Student: How does a small protein grip a site where an exposed tryptophan and several aliphatic side chains lie among charged groups? It has to cover the greasy surface while leaving the charges with partners or water. The target is methylated-DNA--[protein]-cysteine S-methyltransferase from Thermotogota, and the binder is an 82-residue minibinder.

Target sequence: MISFRPLPDGFETGDAVIDLLPFFDRTVWIEWLEHAPGLPMGGLVQARFLNRYTKPTRIRSQGALQFWEYLARERQTWEMVLLYPEGFSPFFLEVYERLLQDVPYGDTLSYSALATRVMRPNSPRAVGLAMSKNPWPLVVPCHRVVTKTGQLGGYGGGIENKRKLLEMERRSMD

Starting binder: MKTYLERFLEAIRSGDASELDAFMGDPDFKFFIVSILEIVGDAELEEAKAWAERMYEAYRRGDREALEEFAEKVRELKARLR

Computed backbone of the complex, before any changes:
Amino acid sequence: MISFRPLPDGFETGDAVIDLLPFFDRTVWIEWLEHAPGLPMGGLVQARFLNRYTKPTRIRSQGALQFWEYLARERQTWEMVLLYPEGFSPFFLEVYERLLQDVPYGDTLSYSALATRVMRPNSPRAVGLAMSKNPWPLVVPCHRVVTKTGQLGGYGGGIENKRKLLEMERRSMD
Amino acid sequence: MKTYLERFLEAIRSGDASELDAFMGDPDFKFFIVSILEIVGDAELEEAKAWAERMYEAYRRGDREALEEFAEKVRELKARLR
């Protein structure tokens, strides 16, 4: 189950564990807060796709283990808290919650359909911005949002890797 | 429920060519092997790919004993991810 919570007061980047995992021809950089008051199981601060391949680390965080399990096709759902900074857009959180609710592993949805589901049918561009600003890729599945004609649009991890993720998910739907 | 590796090892031991062909043609299985070697085996990417290629060569030449040895090594390493 996925839930959203604000970052704890006084959080600094040095408070988190950083793990690096392979992501096709690149690396996913994973920042996990192991625990804090009110977060006994920790939470994901963010994940980022580096523009190149970097040697992976050992897996130290519970979050990074789930990322590896997803990429290795041993996990289709997530069990974590997503941590957002002060001032994070409530509209973006609404879009992410709806995306998580309506677009499970192996499915896709259009930008315009998602805009309609968040009661903004005339604003698919605002949904696109929420996708481009997603701090938790893979977990919040912005790779599953495509155009009405099935074209990929953009992706922070690269368009070809978005295609590979969608193909991987379809292969897993046995 | 059998794990991915348990099914692979069974296919090797039983000689199930159809199942073996499916695993060896699956790019996600290749990711599984290579990433374990890098993360737990501390191999550089090209070393991990070369090791995996030796496993695929054992499959292609029909060397079931060698293939099983490769699969057992992967199982050992995967157990240390956690």

Tutor: The structures and binding effects here are all computed, and only experiments could confirm them. At the start, the binder's third helix lies across target Trp68 and Ala72, with its fifth helix alongside. Each design is compared with the parent, meaning the best binder so far.

Student: What happens with Phe32Met, Glu44Phe and Arg80Glu together?

Tutor: The modelled interaction stays about the same, so the parent is kept. In the third helix, methionine preserves phenylalanine's contact with target Trp68 and also reaches Ala72. Loop residue 44 rests against target Lys55 either way, while residue 80, in the fifth helix, loses a backbone hydrogen bond to target Arg58. Gains and losses could be cancelling.

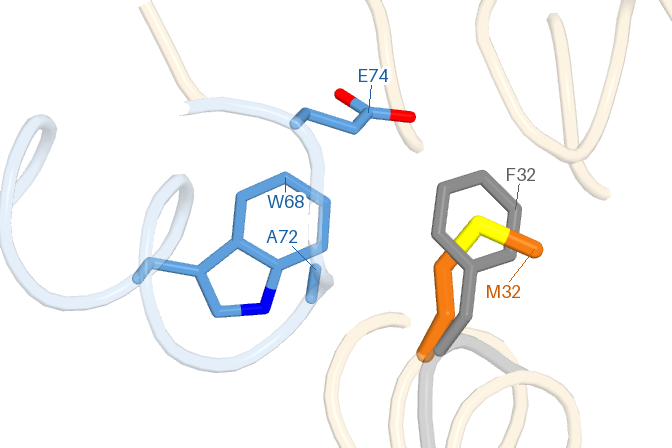
Phe32Met is shown with target Trp68, Ala72 and Glu74, with the old side chain gray, the new one orange and target residues blue. Each close-up shows one of several predicted models, with close polar atoms joined by dashes; a bond that most other predictions lack is treated as absent in the text.

Student: And Glu44Arg alone?

Tutor: There is no real change in the modelled interaction, and the parent stays. Glutamate lies against target Lys55, whereas arginine finds no lasting partner. That reversing the charge is tolerated suggests this contact contributes little.

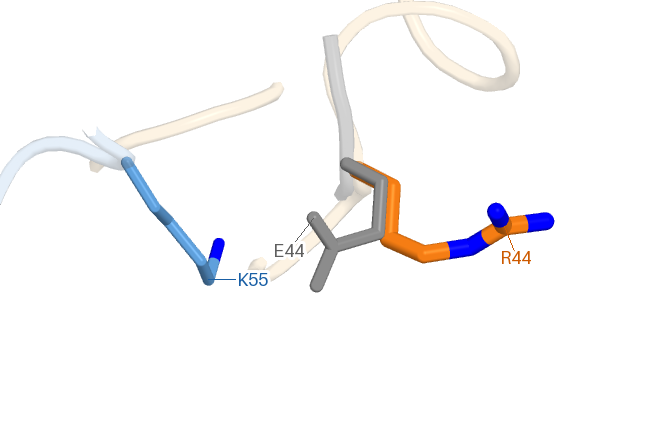
Glu44Arg is shown with target Lys55.

Student: What does Met1Arg do?

Tutor: The modelled interaction gets stronger, and this design becomes the parent. Neither side chain at the binder's amino terminus touches the target steadily, so the contacts don't explain the gain.

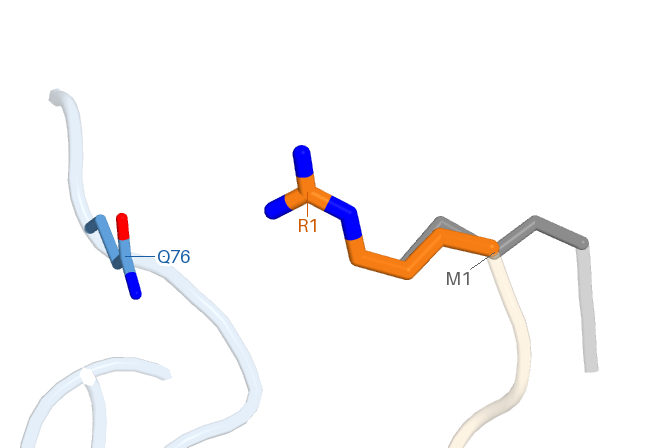
Met1Arg is shown with target Gln76, with the old binder laid onto the new pose.

Student: How about Leu81Pro?

Tutor: It makes the modelled interaction far weaker and is dropped. In the parent, this fifth-helix leucine sits against target Trp68; with proline, the binder cannot be placed reliably. Proline lacks the backbone amide hydrogen a helix uses, as well as leucine's reach, so either distortion or lost packing could be responsible.

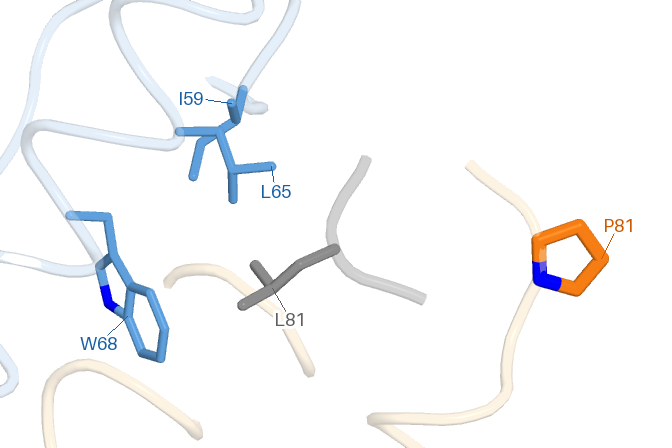
Leu81Pro is shown with target Ile59, Leu65 and Trp68, with the variant laid onto the parent's pose.

Student: What comes of Lys78Phe?

Tutor: A weaker modelled interaction, so lysine stays. From the fifth helix, it both leans on target Trp68 and forms a salt bridge with Glu74. Phenylalanine keeps only the tryptophan contact. Elsewhere, binder Tyr4 gains a backbone hydrogen bond to target Glu74, binder Leu81 reaches target Leu65, and binder Ile39 trades target Arg58 for Trp68. These apparently fail to make up for the lost charge pair.

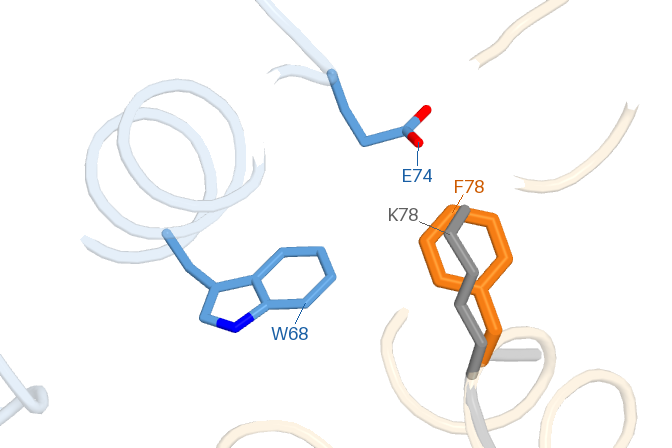
Lys78Phe is shown with target Trp68 and Glu74.

Student: And Arg1His?

Tutor: The modelled interaction holds level, and arginine is retained. Histidine has no steady hold on the target either, though binder Arg7 now comes near the similarly charged target Arg73. Position 1 seems not to need arginine specifically.

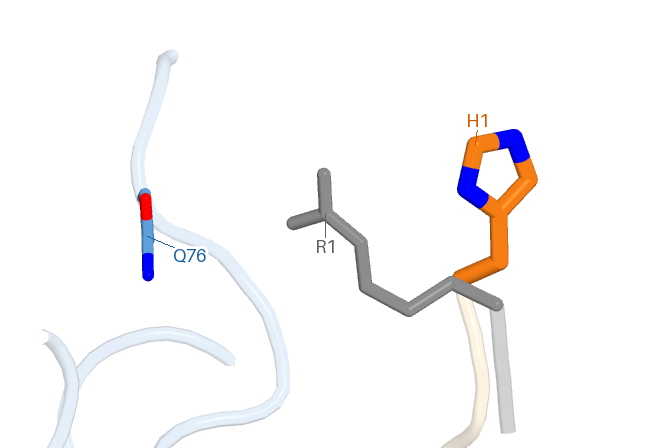
Arg1His is shown with target Gln76.

Student: What about Leu81Glu?

Tutor: The modelled interaction becomes much weaker, and the parent stands. Leucine's contact with target Trp68 gives way to a complex with no dependable arrangement. A carboxylate is costly to strip of water, which probably makes it a poor match for this hydrophobic patch.

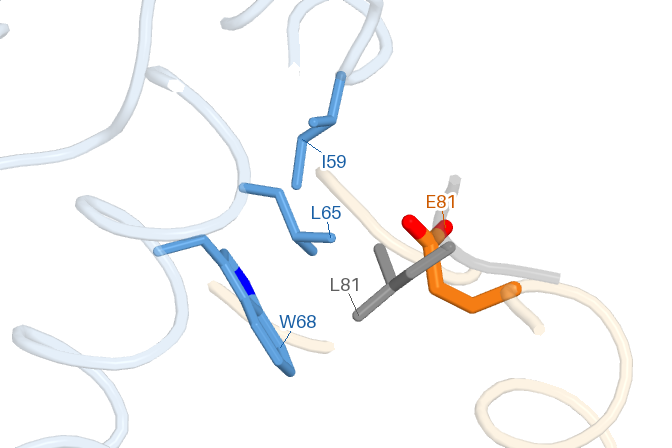
Leu81Glu is shown with target Ile59, Leu65 and Trp68.

Student: Suppose Arg1Asn, Phe32Met and Leu81Glu come together?

Tutor: Again the modelled interaction is far weaker, and none is kept. Residue 1 remains without a stable contact. Residue 32, which in this parent touches target Trp68, Ala72 and Glu74, retains only Ala72. Binder Phe31 loses target Ala72, and binder Ile39 shifts from target Arg58 to Trp68. Glu81 does lie against that tryptophan, as leucine does, but touching need not be favorable. Its result alone makes it the likeliest culprit.

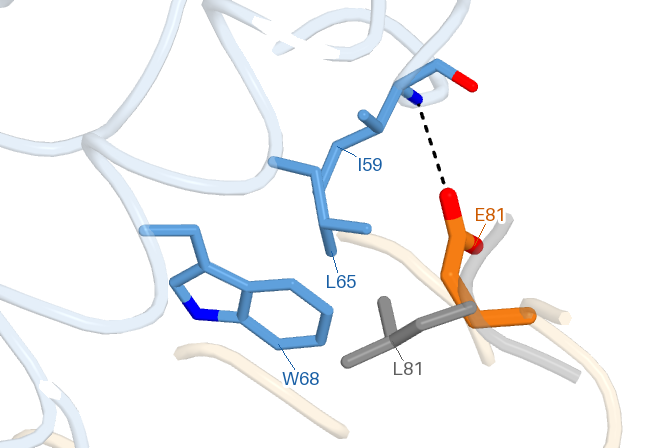
Leu81Glu, from the combined design, is shown with target Ile59, Leu65 and Trp68.

Student: How does Glu44Leu fare?

Tutor: The modelled interaction weakens, so glutamate remains. It only grazes target Lys55 in this parent, and leucine makes no lasting contact. Since arginine also gives up that contact without penalty in the starting binder, the contacts leave this result unexplained.

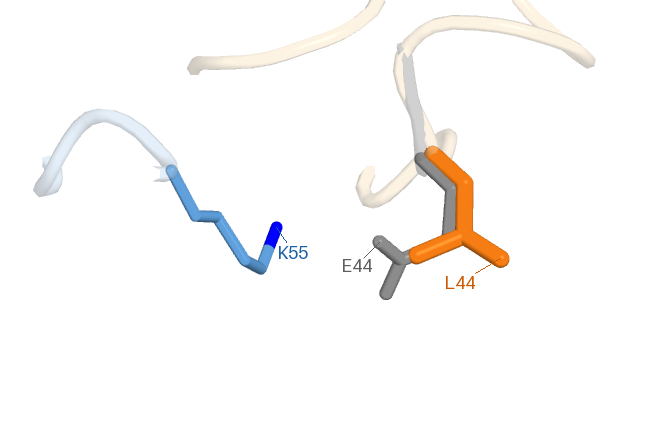
Glu44Leu is shown with target Lys55.

Student: And Lys78Arg?

Tutor: This leaves the modelled interaction essentially unchanged, and lysine stays. Arginine preserves the contact with target Trp68 and the bridge to Glu74, adding another to Glu69, while binder Leu81 reaches target Leu65. Either long, positive side chain seems to serve. The extra bridge may gain little because water competes for surface charges.

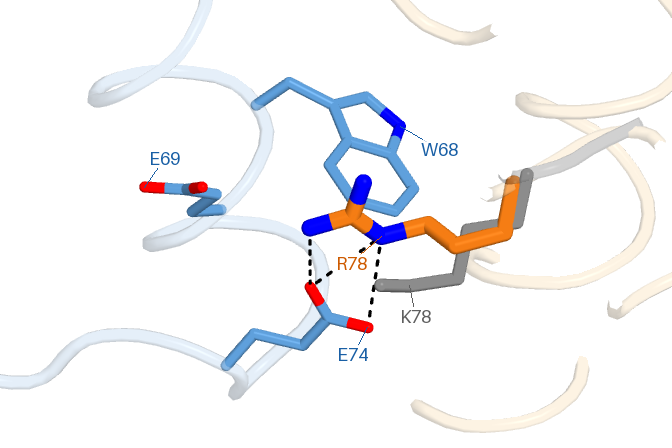
Lys78Arg is shown with target Trp68, Glu69 and Glu74.

Student: What does Phe32Tyr change?

Tutor: The modelled interaction is about as strong as before, so the parent is kept. Both rings meet target Trp68, Ala72 and Glu74, and tyrosine adds a hydrogen bond to that glutamate. Binder Arg82 also pairs with target Glu69. Once more, added polar contacts bring no evident benefit.

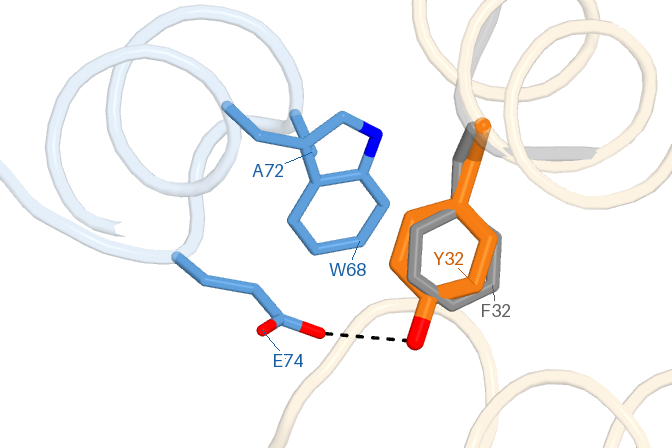
Phe32Tyr is shown with target Trp68, Ala72 and Glu74.

Student: What about Tyr4Phe, Gly25Arg and Ile36Leu?

Tutor: Together they strengthen the modelled interaction, and all three enter the parent. In the first helix, residue 4 still rests on target Arg73 but loses its hydrogen bond there and its contact with Ala72. Residue 25, in the second helix, has no steady target contact before or after, and residue 36, in the third, stays on target Trp68. Binder Leu81 gains target Leu65, and binder Arg7 approaches the positive target Arg73. Arginine and leucine favor helices more than the residues they replace, which might help, but no single mutation can be credited.

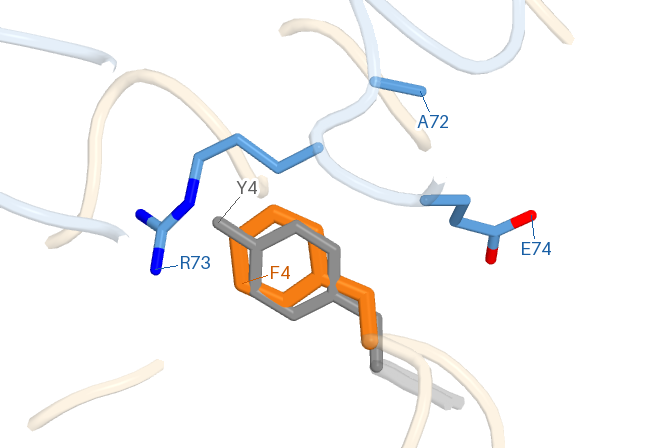
Tyr4Phe is shown with target Ala72, Arg73 and Glu74.

Student: And Pro27Gln?

Tutor: The modelled interaction gets much weaker, so proline stays. It sits in the loop before the third helix, against target Arg171. Glutamine loses that contact, and binder Phe32 loses target Glu74. Proline's rigid ring may also position the binder's flanking Asp26 and Asp28 for their salt bridges.

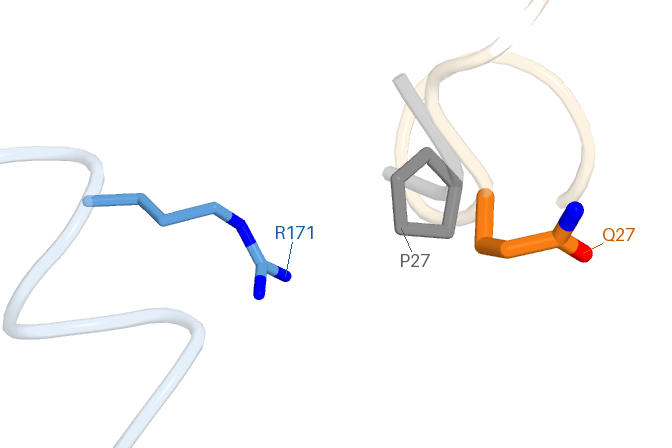
Pro27Gln is shown with target Arg171.

Student: What happens with Phe32Val?

Tutor: A stronger modelled interaction makes this the new parent. Valine keeps target Ala72 but gives up Trp68 and Glu74. That glutamate now gains a hydrogen bond from binder Thr3 and packing from Leu5. Binder Phe31 moves from target Ala72 to Phe24, and binder Ile39 loses its packing and backbone hydrogen bond with target Arg58. The smaller side chain plausibly makes room for the binder's amino-terminal segment to settle against the target.

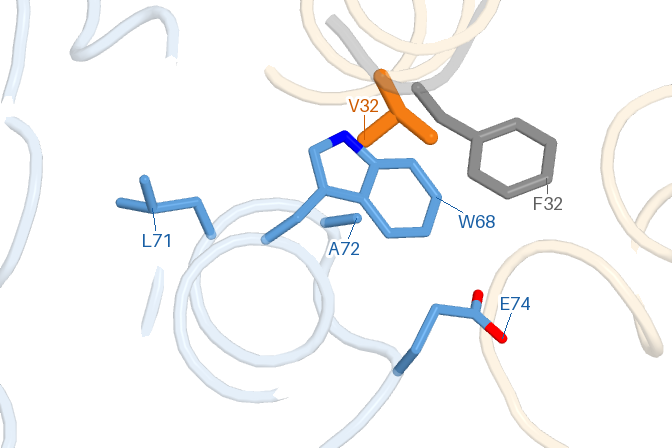
Phe32Val is shown with target Trp68, Leu71, Ala72 and Glu74.

Student: How about Leu5Ala, Leu36Ile and Leu81Thr?

Tutor: They leave the modelled interaction far weaker and are discarded. In the parent, first-helix Leu5 touches target Glu74 and makes a backbone hydrogen bond to it, Leu36 covers target Trp68, and Leu81 spans target Leu65 and Trp68. The variant has no trustworthy placement to compare. Shortening two leucines removes hydrophobic surface, and position 81 is already sensitive, but the effects cannot be separated.

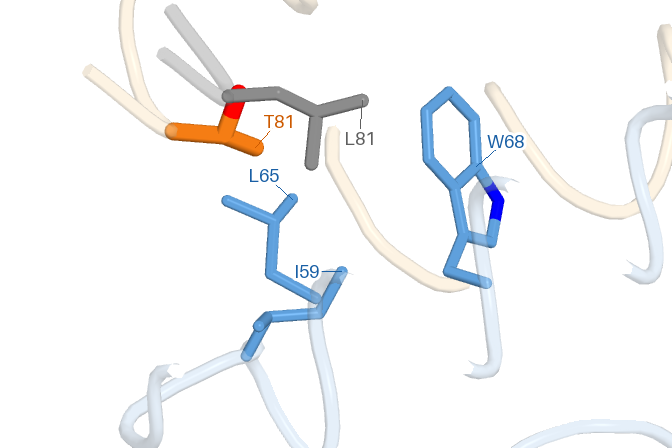
Leu81Thr is shown with target Ile59, Leu65 and Trp68.

Student: Which design is best overall?

Tutor: The one carrying Met1Arg, Tyr4Phe, Gly25Arg, Phe32Val and Ile36Leu. Its modelled interaction is far stronger than the starting binder's, and its interface is predicted with confidence.

Final binder: RKTFLERFLEAIRSGDASELDAFMRDPDFKFVIVSLLEIVGDAELEEAKAWAERMYEAYRRGDREALEEFAEKVRELKARLR

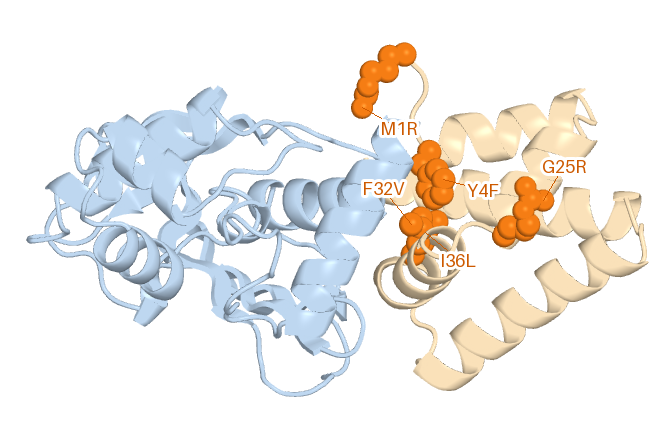
The final complex is shown with the target pale blue, the binder pale orange and the side chains that differ from the start as orange spheres.

Student: So what does this target want from a binder?

Tutor: The predictions favor aliphatic side chains around target Trp68, supplied by binder Leu36, Ile39 and Leu81, with a hydrogen bond from Ser35. Binder Phe31 covers target Pro22, Phe24 and Leu71, while at position 32 a compact valine does better than phenylalanine.

Around that core, they favor a long, positive residue at 78 facing target Glu74, which binder residues 3 to 5 also engage. They favor proline at 27, between aspartates that pair with target Arg73 and Arg171. Those aspartates and binder Phe31, Ser35 and Ile39 are never varied, so their roles rest on contacts alone.

The changes to avoid, by these predictions, are replacing binder Leu81 with proline or a polar residue, Pro27 with glutamine, Lys78 with phenylalanine, or Glu44 with leucine. An extra salt bridge or hydrogen bond at the rim does not by itself promise a stronger modelled interaction.